# Editing a helical minibinder against a plant KH domain

The target is a KH domain-containing protein from Pentapetalae: MPLSRLPPPSAVEMVIPGHAVGKVMGKGGSNIDNIRKISGAAVDIIDSKSSRGDQIAIISGTQEQKRAAENLIQAFIMAT

The starting design is a 75-residue minibinder: SDEEEEDEAAREFAKRKAKLQKRYIPKFYEILDELKKVINDPEKKEKELDKMMKLMEEFKKEYKKLKKEFEAALS

The predicted pose of the binder on its target:
Amino acid sequence: MPLSRLPPPSAVEMVIPGHAVGKVMGKGGSNIDNIRKISGAAVDIIDSKSSRGDQIAIISGTQEQKRAAENLIQAFIMAT
Amino acid sequence: SDEEEEDEAAREFAKRKAKLQKRYIPKFYEILDELKKVINDPEKKEKELDKMMKLMEEFKKEYKKLKKEFEAALS
């Protein structure tokens, strides 16, 4: 059965390794809040149920907004 | 009318927010590109992280100023 009417803009899923979760979030969520504001994307963080503490970022918005959020998160991952 | 003035203020805020984002996003992409070059150098990675945190703080200050101007336009 096809999804209805018009497909929604697809969300992008991105794994955040457990070692980087703290830095991506920042104290009190400060970094992830800034990522949302800078990119304009909606970013939800959910538990991947990984024993390593990995989490999944679910990113939605325009193509440009999603790309910006991914790159910002990737920068934090690479810097950690 | 008050509704039209509020709509105009909201459009101006959205426009200036988008302009602010466009000014800052390439600066973060430059940091990402540098991190790719120095991924195996802990000292250089720490310097890039410091740059990223400072740049985010700069963005936060500018965003707060825009939001304050927007809220003033609604009064």

The site is a mostly helical surface formed by two stretches of the target, roughly N31 to G40 and R67 to T80, with K23 alongside. Target I35, I38, L72, A75, F76, M78 and A79 give it a hydrophobic character, while K37 and N71 offer polar groups. The binder meets it with two helices and the loop between them.

All structures and outcomes here come from computation, with no affinity measured. Each candidate is made from the incumbent, the best design so far, and compared with it. Edits always refer to binder positions.

## 1. L32I

Swapping in L32I is predicted to leave the design a much stronger binder. On helix 1, L32 lies against target N71, Q74 and A75. Isoleucine keeps N71 and A75 but exchanges polar Q74 for nonpolar L72, while binder I25 loosens its hold on target A68. The two side chains are the same size, so the gain probably comes from shape, with the branch nearer the backbone suiting this hydrophobic surface. L32I is carried forward.

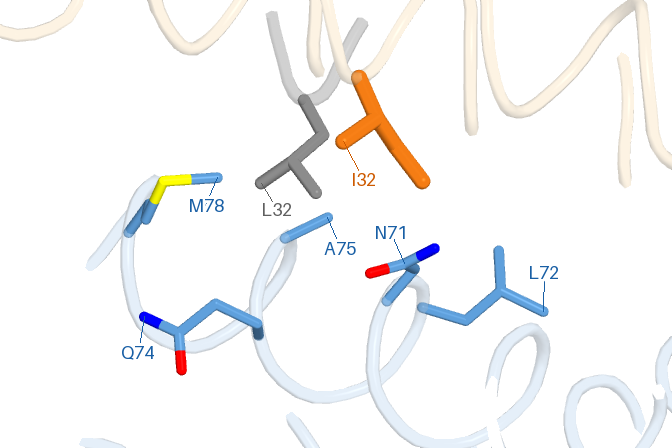
Binder L32I beside target N71, L72, Q74, A75 and M78, with the old side chain gray, the new one orange and target residues blue. Only one of the repeated predictions is pictured each time, with dashes for its possible hydrogen bonds; the text counts only contacts that most of the models share.

## 2. I25W/F28T/M56I

I25W/F28T/M56I is a predicted loser for binding, by a wide margin. On helix 1, I25 only grazes target I38 and A68, whereas W25 spreads over I38, S39, E64, Q65 and A68 and hydrogen bonds to the I38 backbone. T28 keeps target L72 but loses the phenylalanine's contact with I38. On helix 2, I56 retains target I38 and F76 and adds N34. Elsewhere, binder Y29 gains target R67, and binder I32 shifts from target L72 back to Q74.

Replacing an aromatic ring with a small polar group between two hydrophobic residues may cost more than the new contacts return, although no edit is isolated.

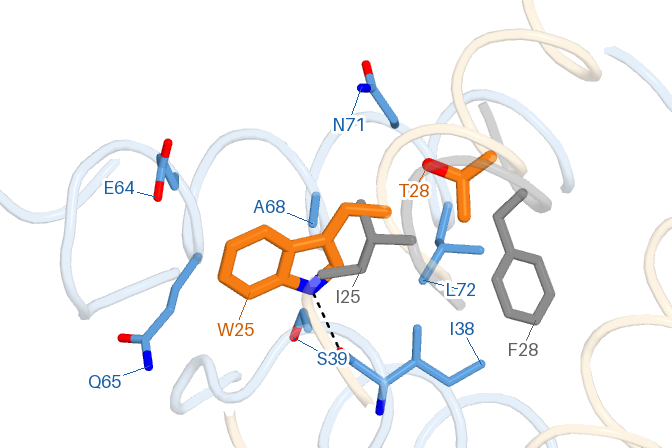
Binder I25W and F28T with target I38, S39, E64, Q65, A68, N71 and L72.

## 3. M52W

There is reason to expect that M52W makes binding much weaker. M52, on helix 2, rests on target A75 and F76, and with tryptophan there the binder has no reliable placement. The rigid double ring may be too large for the space between the two proteins.

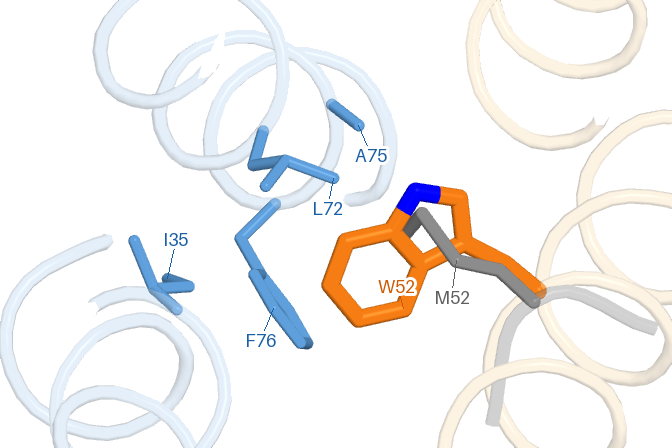
Binder M52W with target I35, L72, A75 and F76.

## 4. Q21M

With Q21M in place, predicted binding falls sharply. Q21, on helix 1, hydrogen bonds to the backbone of target K37 and touches I38. The variant yields no convincing complex. Methionine has a similar reach but cannot donate a hydrogen bond, which suggests that this polar link helps to position the binder.

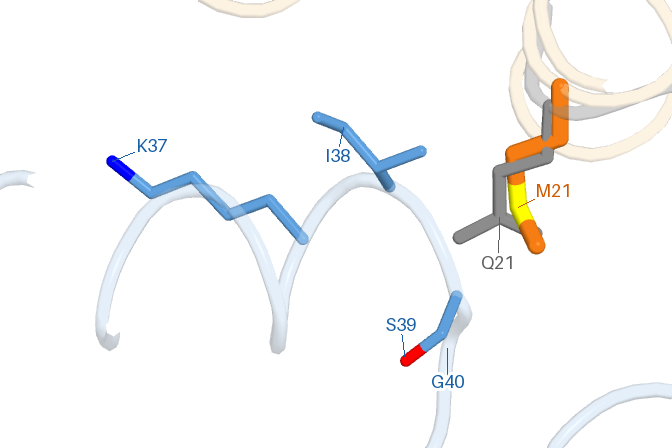
Binder Q21M with target K37, I38, S39 and G40.

## 5. Y29A/K45R/M56L

Versus the incumbent, Y29A/K45R/M56L is predicted to bind far worse. Y29 on helix 1 covers target A68 and N71. On helix 2, K45 hydrogen bonds to the backbone of target M78 and touches A79, while M56 lies on target I38 and F76. The variant's pose is too uncertain to assign new contacts. Removing the tyrosine ring is the most drastic change and a plausible cause, but the other edits may contribute.

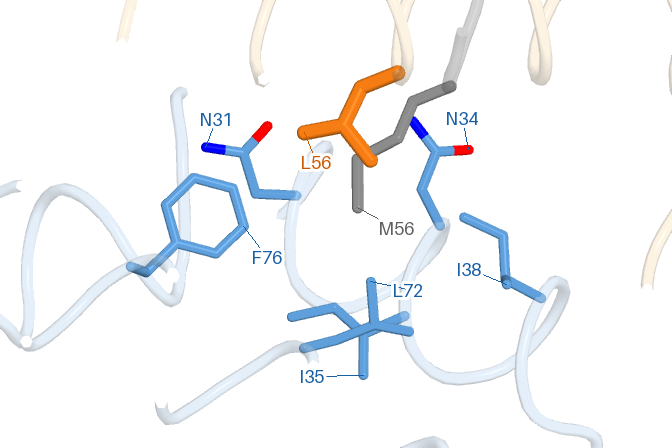
Binder M56L with target N31, N34, I35, I38, L72 and F76.

## 6. I25R

The model suggests that I25R leaves affinity much lower than before. Arginine trades the isoleucine's faint contacts with target I38 and A68 for a hydrogen bond to the backbone of target S39. As with W25 in candidate 2, a larger side chain finds a backbone partner in a design that fares worse. Bulk may be unwelcome here, and a charged group near this nonpolar surface may be costly to strip of water.

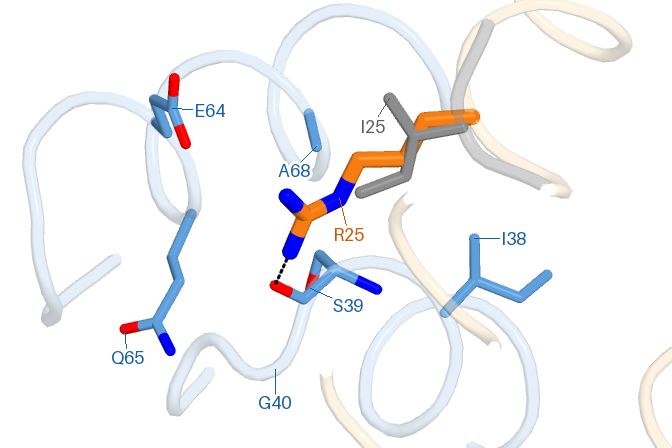
Binder I25R with target I38, S39, G40, E64, Q65 and A68.

## 7. K36I

Swapping in K36I is expected to leave the design a far weaker binder. Near the end of helix 1, both lysine and isoleucine lean on target M78, so the contacts do not explain the loss. A hydrophobic neighbor on the target is evidently not reason enough to replace a lysine, whose long carbon chain can also pack.

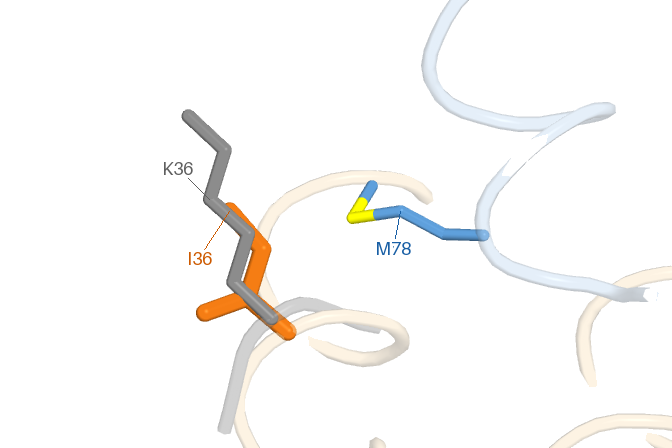
Binder K36I beside target M78.

## 8. F59M

F59M comes out a heavy loser for predicted binding. F59, on helix 2, lies across target K37 and I38, and the methionine variant has no dependable pose. A flat ring can cover both the carbon chain of a lysine and an adjacent isoleucine, which a thin, flexible side chain probably does less well.

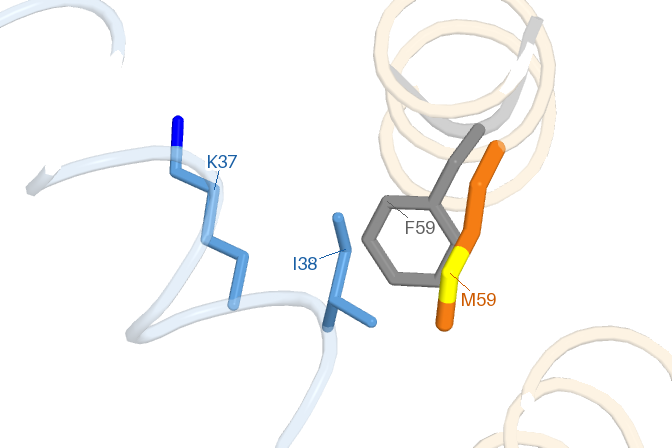
Binder F59M with target K37 and I38.

## 9. K67E

There is reason to expect that K67E makes binding stronger. The position lies late in helix 2, and neither residue keeps a steady contact with the target, so direct interactions do not account for the gain. Reversing a charge in this lysine-rich stretch might stabilize the helix or alter long-range electrostatics. K67E joins L32I in the incumbent.

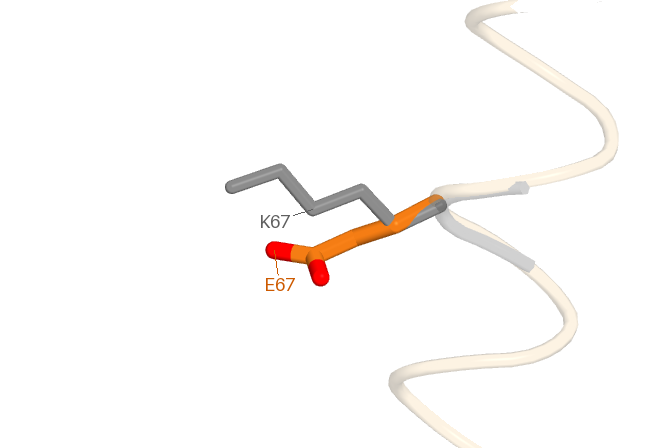
Binder K67E, with no target residue close enough to be drawn.

## 10. L49W

With L49W in place, computed binding drops steeply. L49, early in helix 2, sits against target K23, F76 and A79. The variant cannot be placed on the target with confidence. As at position 52, tryptophan may overfill the space beside target F76.

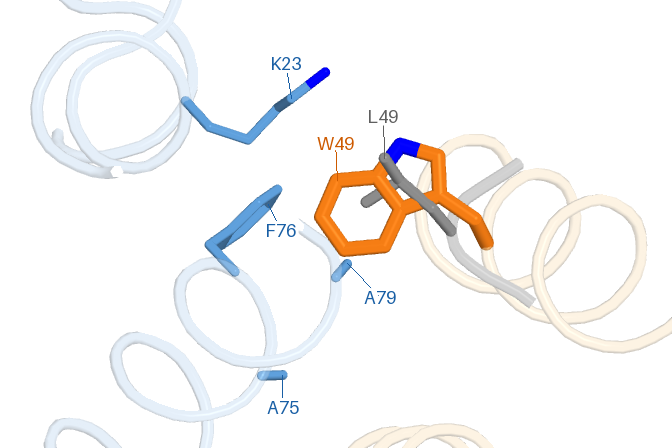
Binder L49W, overlaid on the incumbent's pose, with target K23, A75, F76 and A79.

## 11. K45Y/L49V/F59Y

Versus the incumbent, K45Y/L49V/F59Y is expected to bind much worse, and no reliable complex emerges. All three edits lie on helix 2. Y45 removes the amine that bonds to the backbone of target M78, V49 shortens the reach toward target K23, F76 and A79, and Y59 adds a hydroxyl to the ring covering target K37 and I38. Any of these could be responsible.

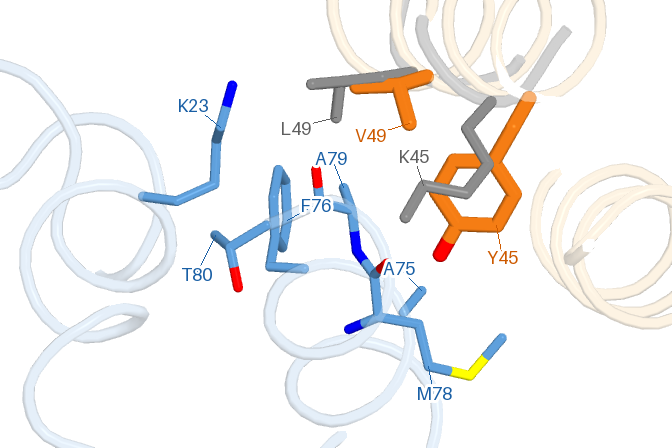
Binder K45Y and L49V with target K23, A75, F76, M78, A79 and T80.

## 12. L35I/I39L/M52F

The model suggests that L35I/I39L/M52F leaves affinity higher than before. On helix 1, I35 keeps target M78 and A79 but gives up A75. In the loop, L39 touches target M78 just as I39 does. F52 retains the methionine's contacts with target A75 and F76 and extends to L72. Meanwhile, binder I32 loses target L72, and binder L49 loses target K23.

A single ring at position 52 may fill space that tryptophan overfills, but the gain belongs to the three edits together. All are carried forward.

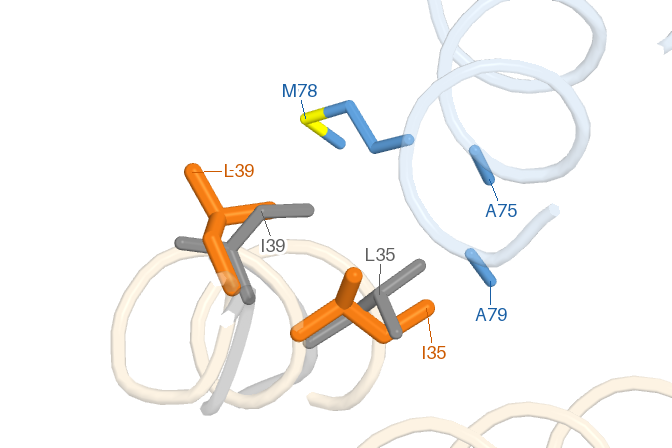
Binder L35I and I39L with target A75, M78 and A79.

## 13. K45R/M56V/F59L

Swapping in K45R/M56V/F59L is predicted to leave the design a much weaker binder, with no well-defined pose. In the incumbent's helix 2, K45 bonds to the backbone of target M78, M56 touches target N34, I38 and F76, and F59 covers target K37 and I38. Valine and leucine shrink two side chains that share I38, possibly leaving it poorly covered. That fits the F59M result, although the bulkier arginine tip at position 45 may also matter.

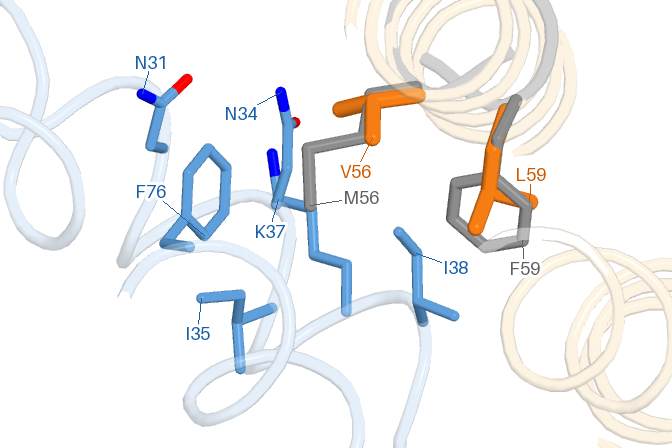
Binder M56V and F59L, overlaid on the incumbent's pose, with target N31, N34, I35, K37, I38 and F76.

## 14. M53H

M53H counts as a loser for predicted binding. M53, on helix 2, lies against target N31 and F76. The variant adopts a different pose, in which H53 meets target R67, A68 and N71 and hydrogen bonds to N71. These contacts therefore belong to another arrangement rather than adding to the existing one. A polar ring is probably a poorer partner for F76 than methionine is.

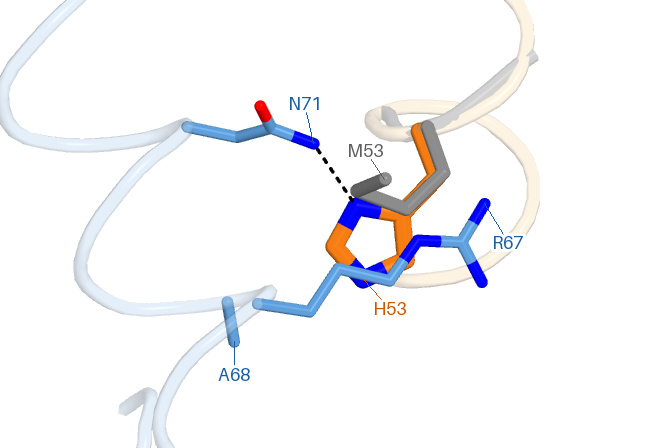
Binder M53H with target R67, A68 and N71, the old binder overlaid on the new pose.

## 15. L39V

There is reason to expect that L39V makes binding neither stronger nor weaker. Loop residue L39 rests on target M78, which the shorter valine only brushes. Binder K45 also loses its hydrogen bond to the M78 backbone and instead touches target A79. This edge appears tolerant of small changes, and that bond may be dispensable. The incumbent keeps L39.

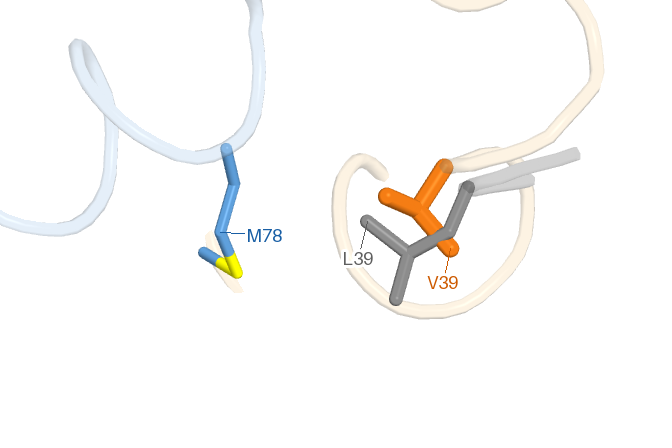
Binder L39V beside target M78.

## 16. Y29W

With Y29W in place, modelled binding falls a long way. On helix 1, Y29 both lies against target N71 and hydrogen bonds to it. Tryptophan touches more of the target, spanning A68, N71 and L72, but loses the bond. Alanine, tried in candidate 5, also lacks the hydroxyl, so both results are consistent with a preference for tyrosine's size and polar tip.

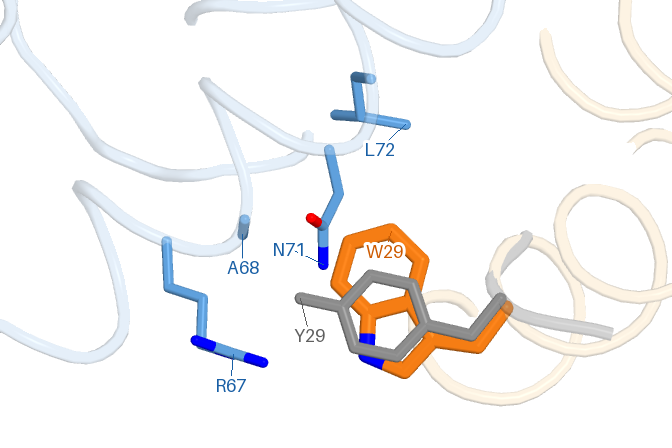
Binder Y29W with target R67, A68, N71 and L72.

## What the target wants from a binder

The best design is candidate 12, which carries L32I/L35I/I39L/M52F/K67E. It has a confidently modelled interface and is predicted to bind far better than the start.

Its sequence is: SDEEEEDEAAREFAKRKAKLQKRYIPKFYEIIDEIKKVLNDPEKKEKELDKFMKLMEEFKKEYKKLEKEFEAALS

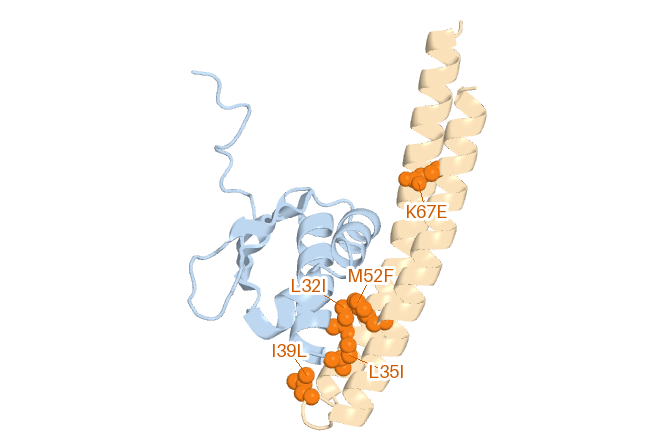
The final complex, with the target pale blue, the binder pale orange and side chains that differ from the start as orange spheres.

The predictions favor a closely fitted hydrophobic face. Binder F28, I32, L49, F52, M53 and M56 cover target I38, L72, A75 and F76. Single edits support isoleucine at 32, leucine over tryptophan at 49 and methionine over histidine at 53, while the evidence for F28, F52 and M56 comes only from combined edits.

At one end of this face, the predictions favor phenylalanine at 59 over target K37 and I38, with binder Y63 also on K37. At the other, binder I35, K36, L39 and K45 surround target M78. Position 39 accepts leucine or valine, but 36 prefers lysine to isoleucine. Two polar side chains appear worth keeping: binder Q21, bonded to the backbone of target K37, and binder Y29, bonded to target N71. Away from the interface, glutamate is favored over lysine at binder position 67.

The predictions argue against tryptophan at binder positions 29, 49 and 52, arginine at 25, and methionine at 21 or 59. On this surface, an extra contact or hydrogen bond does not by itself improve predicted binding, and the favored interface edits are modest changes of shape among hydrophobic side chains.